# Mutations in a minibinder against a PilZ domain-containing protein

The target is a PilZ domain-containing protein from unclassified Acidobacteriota.

Target sequence: MDDERRSDRRVGVNLSTRWRGVTGSHEGRIEDLSVNGCFVNTKGAADVGEIISLLIKRPSGQWLPLRGKVVSTQQLVGFSLSFSILDEKEQQSLRELVEIHA

Starting binder sequence: QEVSIDEEEVEELFKLLGDFSESGYLEVRKIFRKKYLSKGEPDNADKILEVDYEFQEAVERIKERRQ

Predicted structure:
Amino acid sequence: MDDERRSDRRVGVNLSTRWRGVTGSHEGRIEDLSVNGCFVNTKGAADVGEIISLLIKRPSGQWLPLRGKVVSTQQLVGFSLSFSILDEKEQQSLRELVEIHA
Amino acid sequence: QEVSIDEEEVEELFKLLGDFSESGYLEVRKIFRKKYLSKGEPDNADKILEVDYEFQEAVERIKERRQ
Repeated sequence: MDDERRSDRRVGVNLSTRWRGVTGSHEGRIEDLSVNGCFVNTKGAADVGEIISLLIKRPSGQWLPLRGKVVSTQQLVGFSLSFSILDEKEQQSLRELVEIHA
Repeated sequence: QEVSIDEEEVEELFKLLGDFSESGYLEVRKIFRKKYLSKGEPDNADKILEVDYEFQEAVERIKERRQ
């Protein structure tokens, strides 16, 4: 049985986000978060396979910059994002953010 | 200050720091982040998004030219 708590734990959250893709800059809410990805609730449109720039607002009020690929969309609701090409500071900050909400 | 990312500069930096590898990508992006976010200006959400997105766009245009 895989130990999802250590490396792929998904936590329920409600964090502010701003993001930018082909359709422009948008805002929304992060509803689900792990070290590998998130679900973005937003009115902005994005397509599967699109690379977007994303900021997640930490409880401190600071923005955490992340990069990811849209892996699925949910019509009229938002999209799932898989994080990629994150530097070490971004990865550590993301781990801490997930731990706080666990 | 408007973000303008020069594809030729990106390409030259990739040659020096590791073409389209993950480490090369991060090192070159750091250069442009530092250029637009460094002095006296606090971290700004919209500016970070603009730099990161414009850099990603430049990388995609370079990849398209090489194909």

All structures and binding outcomes described here are computed predictions, not measurements.

## p.Asp19Gly + p.Asp43Asn + p.Glu60Gln

The calculation favors p.Asp19Gly + p.Asp43Asn + p.Glu60Gln over the starting binder, so this mutant becomes the template, the best design so far and the basis for further mutations. In a binder loop, Asp43 makes no lasting contact, whereas Asn43 rests against target Trp63 and hydrogen-bonds to its backbone. Binder Arg33 also reaches target Pro65. Positions 19 and 60 stay off the interface, making Asn43 a plausible but unproven source of the gain.

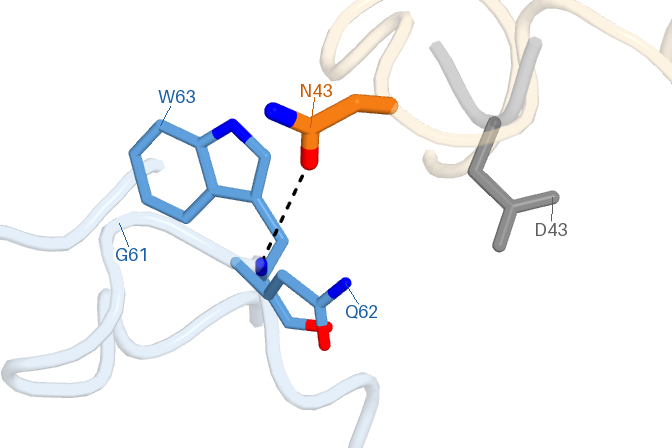
Position 43 (p.Asp43Asn) beside target Gly61, Gln62 and Trp63, with the old side chain gray, the new one orange and target residues blue. Each close-up shows one of several predicted models, with close polar atoms joined by dashes; the discussion ignores those that don't recur across predictions.

## p.Tyr53Leu

The mutation p.Tyr53Leu is strongly disfavored by the calculation, which cannot place the binder reliably. In the template, Tyr53 of helix 3 lies against target Arg20 and Gly21 and hydrogen-bonds to the backbone of target Val22. Leucine has neither the flat ring nor the hydroxyl, suggesting that hydrophobicity alone is insufficient here.

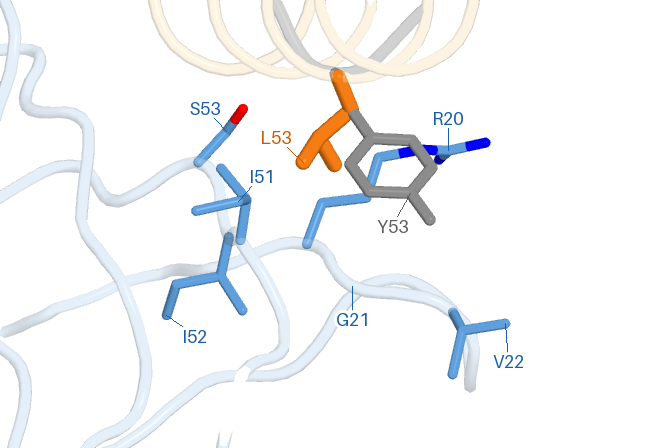
The p.Tyr53Leu mutant overlaid on the template pose, near target Arg20, Gly21, Val22 and Ser53.

## p.Glu50Leu + p.Tyr53Asp

With p.Glu50Leu + p.Tyr53Asp, the calculation heavily disfavors the mutant and finds no dependable binding mode. Binder Glu50 only grazes target Arg20, so the loss of Tyr53 is the likelier cause. Aspartate might complement the arginine's charge, but it is probably too short to replace the ring.

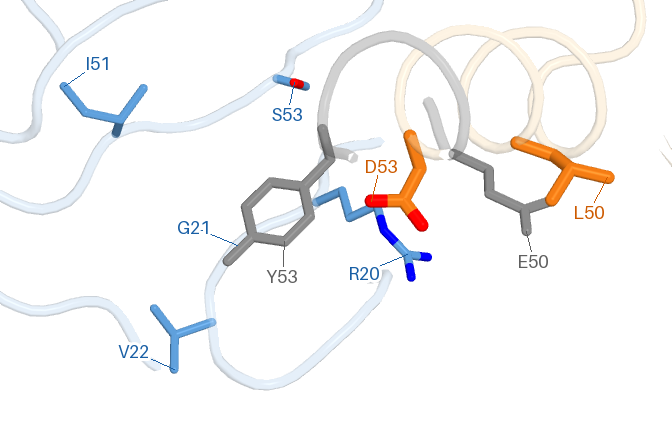
The mutations p.Glu50Leu + p.Tyr53Asp with target Arg20, Gly21, Val22, Ile51 and Ser53.

## p.Glu22Val + p.Leu49Gln + p.Glu54Asp

The combination p.Glu22Val + p.Leu49Gln + p.Glu54Asp is disfavored by a wide margin. Binder Leu49, in helix 3, nestles among target strand residues Arg18 to Arg20 and Ser53 to Leu55. Gln49 hydrogen-bonds to the backbone there but no longer touches target Trp19 or Leu54, perhaps a poor exchange for nonpolar packing. Binder Val22 also loses target Ile85, and binder Asp54 loses the salt bridge to target Arg20, so the cost cannot be assigned to one mutation.

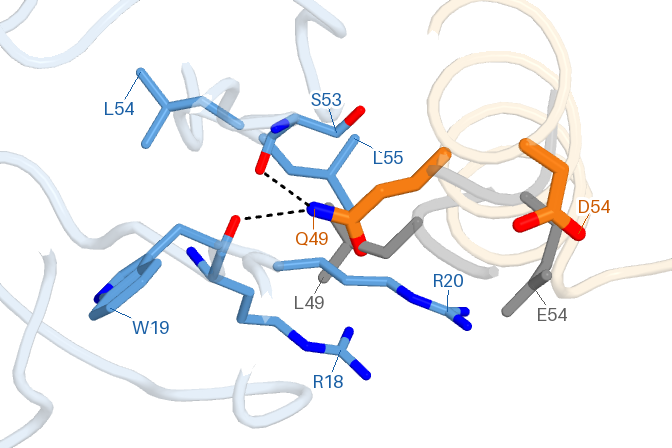
Close-up of p.Leu49Gln and p.Glu54Asp with target Arg18 to Arg20 and Ser53 to Leu55.

## p.Glu22Asp + p.Asp52Ala

The calculation is essentially indifferent to p.Glu22Asp + p.Asp52Ala, and the template is retained. In binder helix 2, Asp22 preserves both the negative charge and the contact with target Ile85, while position 52 remains peripheral. Binder Arg29 gains a salt bridge to target Asp87, and binder Tyr53 loses its hydrogen bond to target Val22; such shifts may roughly cancel.

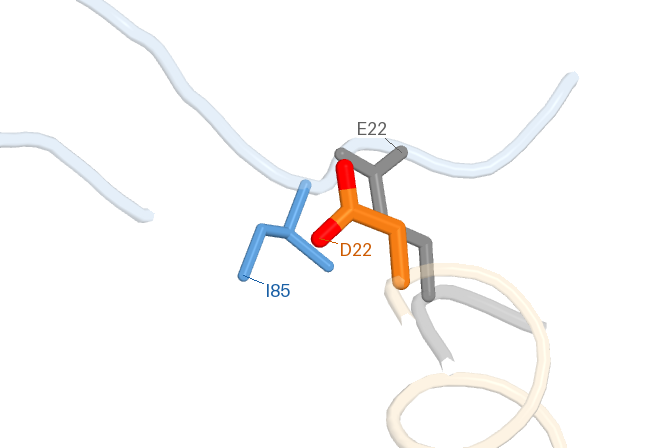
The mutation p.Glu22Asp next to target Ile85.

## p.Glu22Lys

On its own, p.Glu22Lys is sharply disfavored by the calculation. The binder's lysine leaves target Ile85 and merely brushes Leu86 and Gln91. Since aspartate is tolerated, charge reversal or lost packing may be responsible, although the original glutamate has no salt bridge to lose.

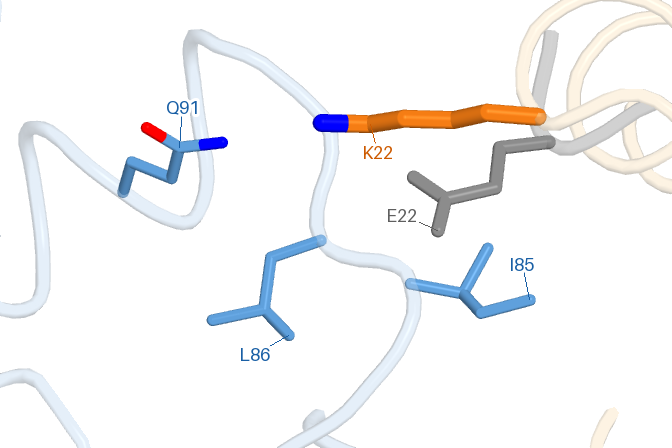
The mutation p.Glu22Lys with target Ile85, Leu86 and Gln91.

## p.Glu22Tyr + p.Tyr25Trp + p.Ala45Ile

The mutant p.Glu22Tyr + p.Tyr25Trp + p.Ala45Ile is strongly disfavored, and its placement is uncertain. In the template, binder Glu22 and Tyr25 share target Ile85, Tyr25 hydrogen-bonds to target Arg67, and binder Ala45 touches target Trp63. Every replacement is larger, and tryptophan lacks the tyrosine hydroxyl, so crowding or lost hydrogen bonding could contribute.

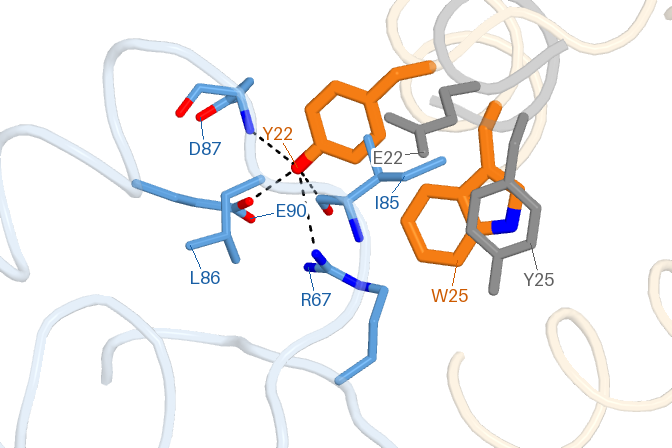
Close-up of p.Glu22Tyr and p.Tyr25Trp with target Arg67, Ile85, Leu86, Asp87 and Glu90.

## p.Arg29Trp + p.Leu49Phe

For p.Arg29Trp + p.Leu49Phe, the calculation returns a heavily disfavored mutant without a trustworthy complex. Tryptophan cannot reproduce the salt bridge from binder Arg29, in helix 2, to target Glu90. Phenylalanine keeps position 49 nonpolar but may be too broad for the leucine's site. Either change could suffice.

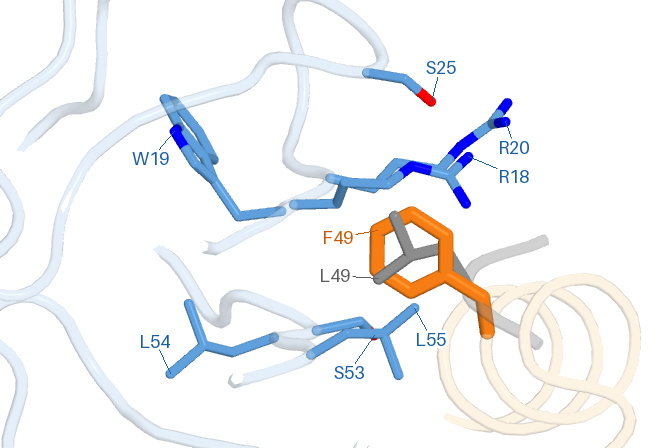
The mutation p.Leu49Phe among target Arg18 to Arg20, Ser25 and Ser53 to Leu55.

## p.Leu49Pro

The single mutation p.Leu49Pro is greatly disfavored, leaving the binder's position unresolved. Proline cannot reach across the target strands as leucine does, and it removes a backbone hydrogen-bond donor within helix 3. Both packing and helix geometry probably suffer.

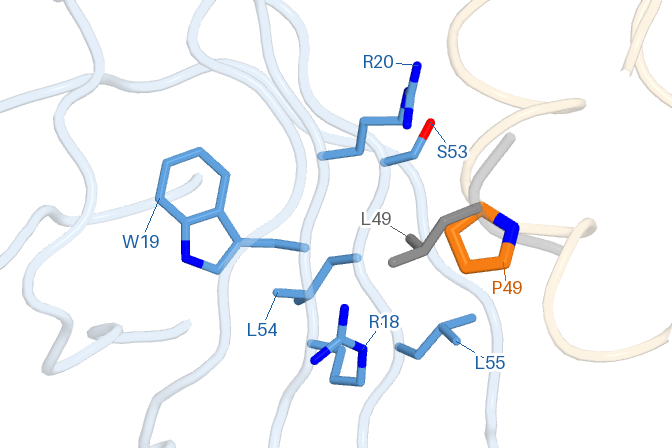
The p.Leu49Pro mutant superimposed on the template pose, with target Arg18 to Arg20 and Ser53 to Leu55.

## p.Leu49Trp + p.Tyr53Leu + p.Glu54Asn

The calculation strongly disfavors p.Leu49Trp + p.Tyr53Leu + p.Glu54Asn and settles on no credible arrangement. All three original side chains contact target Arg20. Because p.Tyr53Leu is damaging alone, this mutant says little about the bulky tryptophan or the uncharged asparagine.

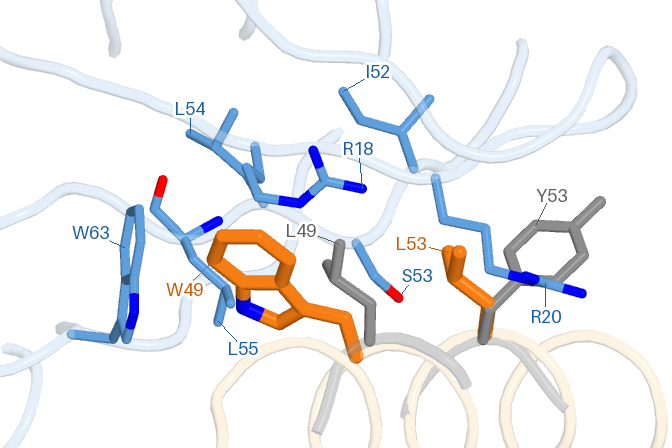
Close-up of p.Leu49Trp and p.Tyr53Leu overlaid on the template pose, with target Arg18, Arg20, Ser53, Leu55 and Trp63.

## p.Ala45Ile + p.Leu49Asp

Pairing the mutations p.Ala45Ile + p.Leu49Asp gives a strongly disfavored mutant that cannot be placed with confidence. Aspartate brings a short, charged side chain to a site beside target Leu55, where shedding water would probably be costly. Isoleucine may also crowd target Trp63, but its effect is not isolated.

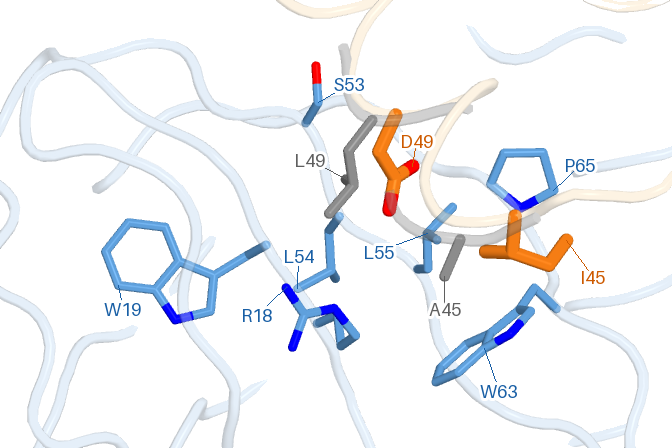
The p.Ala45Ile + p.Leu49Asp mutant set onto the template pose, with target Arg18, Trp19, Leu55 and Trp63.

## p.Ala45Pro

The mutation p.Ala45Pro is favored by the calculation and enters the template. Ala45 touches only target Trp63, while Pro45 also meets target Arg18. The gain comes even though binder Asn43 loses its hydrogen bond to target Trp63 and binder Arg33 leaves target Pro65. Proline is often accommodated near the start of a helix, as here in helix 3, so it may add compact packing without the disruption suspected at position 49.

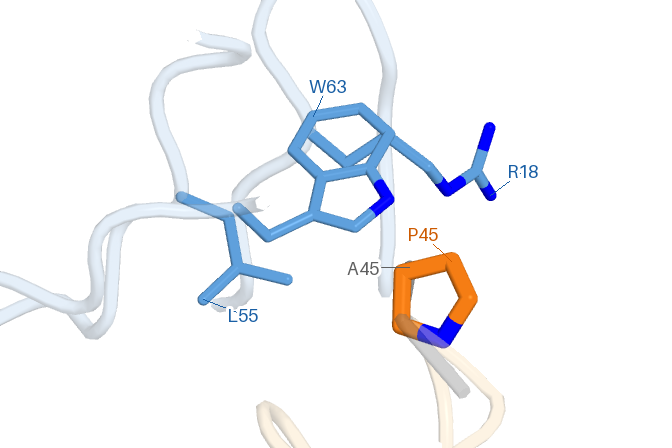
The mutation p.Ala45Pro beside target Arg18, Leu55 and Trp63.

## p.Glu27Lys + p.Glu54Ser

The calculation favors p.Glu27Lys + p.Glu54Ser, and both mutations are carried forward. Binder Ser54 gives up the salt bridge to target Arg20, which is evidently dispensable here, and position 27 stays clear of the target. Elsewhere, binder Arg29 pairs with target Asp87, binder Arg33 regains target Pro65, and binder Asn43 hydrogen-bonds to the backbone of target Gly61. Any benefit appears indirect, and the contacts do not reveal which mutation provides it.

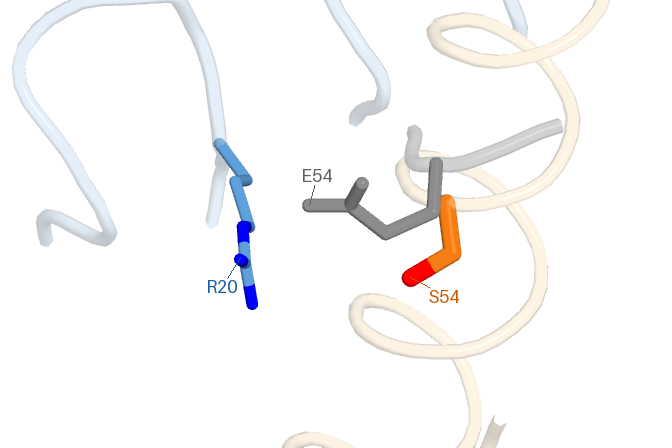
The mutation p.Glu54Ser near target Arg20.

## p.Ser4Phe + p.Gln56Glu

Against the updated template, p.Ser4Phe + p.Gln56Glu is heavily disfavored. Position 4, in a binder loop, remains off the interface. In helix 3, Gln56 touches target Ile51 and hydrogen-bonds to target Arg67; Glu56 touches both but lacks that bond. Binder Tyr25 also loses Arg67, which now lies close to binder Arg29 and Arg33, probably incurring repulsion.

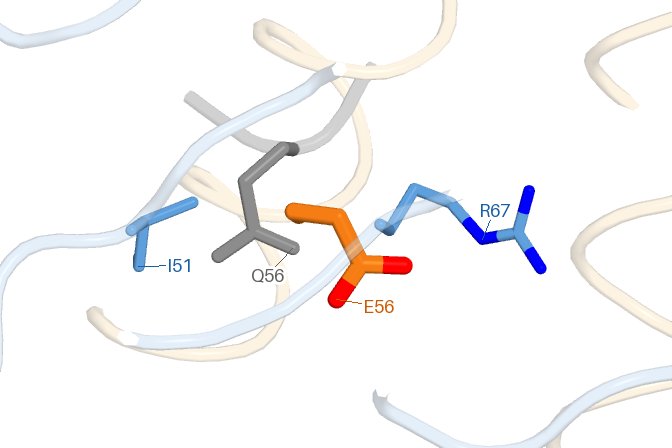
The mutation p.Gln56Glu with target Ile51 and Arg67.

## p.Gln56Glu

Alone, p.Gln56Glu is strongly disfavored by the calculation. Binder Glu56 forms a salt bridge with target Arg67 but leaves target Ile51. Binder Tyr25 no longer stacks against Arg67, binder Leu26 loses target Leu86, and binder Arg29 approaches the like charge of Arg67. The new ion pair seems not to repay the disturbance around it.

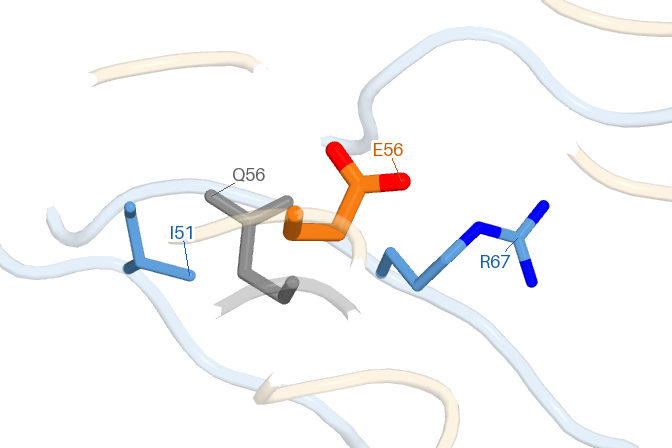
Position 56 after p.Gln56Glu, beside target Ile51 and Arg67.

## p.Glu8Asp + p.Glu50Ala + p.Gln56Glu

The mutant p.Glu8Asp + p.Glu50Ala + p.Gln56Glu is neither favored nor disfavored, so the template stands. Here binder Glu56 bridges to target Arg67 while retaining Ile51, and the helix 2 contacts survive. Binder Gln1 and Glu2 also engage target Arg20, while position 8 stays remote and position 50 marginal. Glutamate at 56 thus appears tolerable when the surrounding packing holds, although how the accompanying mutations permit this is unclear.

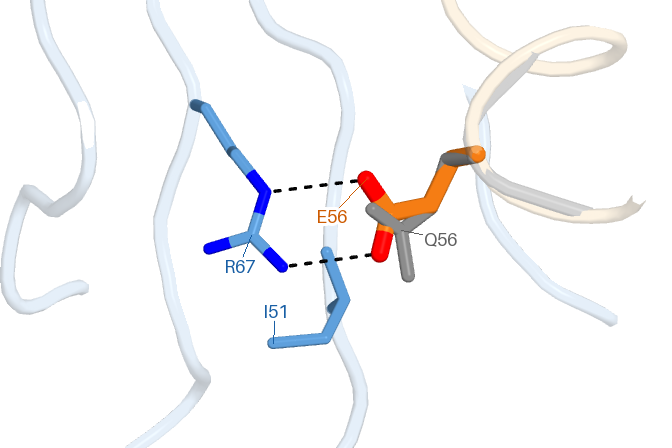
Target Ile51 and Arg67 around the p.Gln56Glu mutation.

## p.Tyr25Trp + p.Arg33Asn + p.Leu49Lys

The calculation disfavors p.Tyr25Trp + p.Arg33Asn + p.Leu49Lys by a large margin and yields no reliable complex. Binder Asn33 cannot maintain the salt bridge to target Glu90, and binder Trp25 lacks the hydroxyl suited to target Arg67. Lys49 would put positive charge beside target Arg18 and Arg20. Each is a plausible liability.

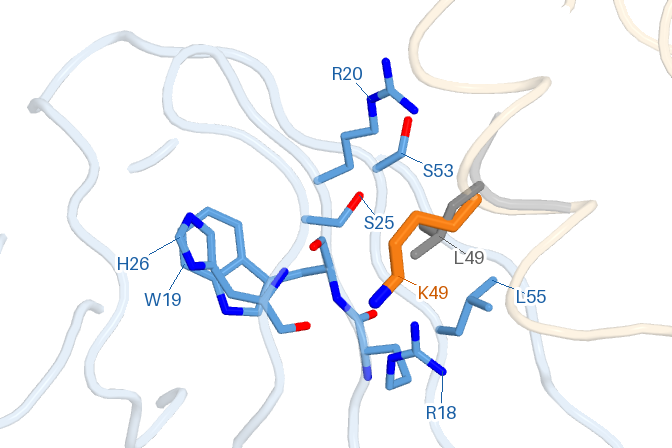
The mutation p.Leu49Lys overlaid on the template pose, with target Arg18, Trp19, Arg20, Ser53 and Leu55.

## p.Tyr53Arg + p.Gln56Asn

The pair p.Tyr53Arg + p.Gln56Asn is strongly disfavored by the calculation. Binder Arg53 still touches target Arg20, but brings like charges together and loses target Gly21 and Val22. The shorter binder Asn56 reaches neither Ile51 nor Arg67 of the target, and binder Tyr25 also releases Arg67. Repulsion and insufficient reach may both contribute.

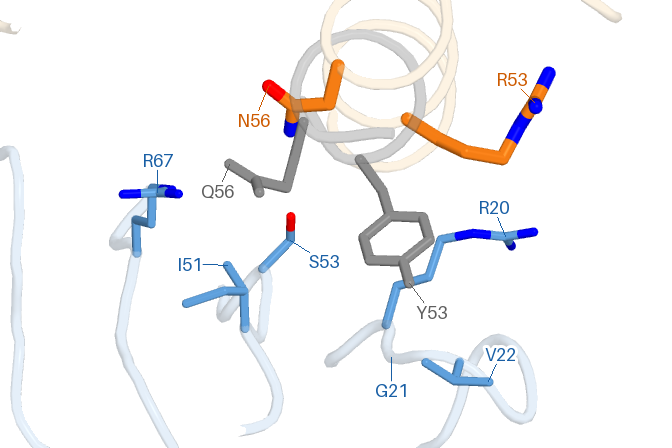
The mutations p.Tyr53Arg + p.Gln56Asn with target Arg20, Gly21, Val22, Ile51, Ser53 and Arg67.

## The final design

The best design carries p.Asp19Gly + p.Glu27Lys + p.Asp43Asn + p.Ala45Pro + p.Glu54Ser + p.Glu60Gln. The calculation strongly favors it over the starting binder and predicts its interface with confidence.

Final binder sequence: QEVSIDEEEVEELFKLLGGFSESGYLKVRKIFRKKYLSKGEPNNPDKILEVDYSFQEAVQRIKERRQ

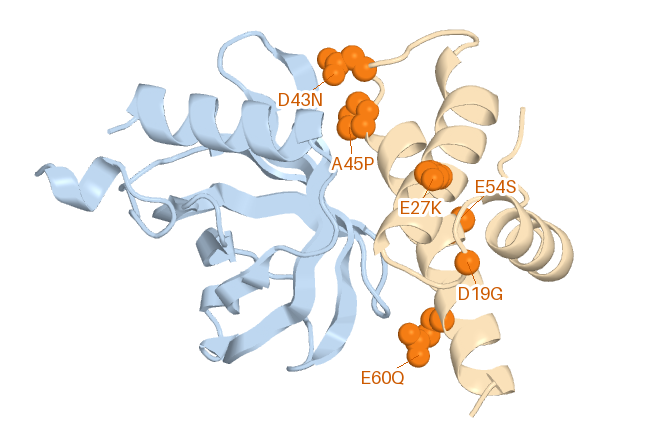
The final complex, with the target pale blue, the binder pale orange and side chains that differ from the start as orange spheres.

## What the predictions favor against this target

On binder helix 3, the predictions favor leucine at 49, lying across the target strands, and tyrosine at 53, against target Arg20 and Gly21. Every mutant altering either is strongly disfavored, although most carry other mutations too. Neutral glutamine at 56 suits target Ile51 and Arg67. Compact proline at 45 meets target Trp63, and the preceding loop's Asn43 hydrogen-bonds to the target backbone. Binder Asp46 and Ile48, never varied, contact target Arg18 and Leu55, respectively.

On binder helix 2, the favored designs keep an acidic residue at 22, tyrosine at 25 and leucine at 26 around target Ile85, with Tyr25 also holding target Arg67. Arginines at 29 and 33 complement the target's acidic patch at Asp87 and Glu90.

The predictions argue against lysine at 22, proline at 49 and loss of the ring at 53, and more tentatively against bulky or charged residues at 49 and positive charge near the target's arginines. Salt bridges alone are a poor guide: the one from binder position 54 is expendable, while adding one at 56 brings no gain and can come at a large cost.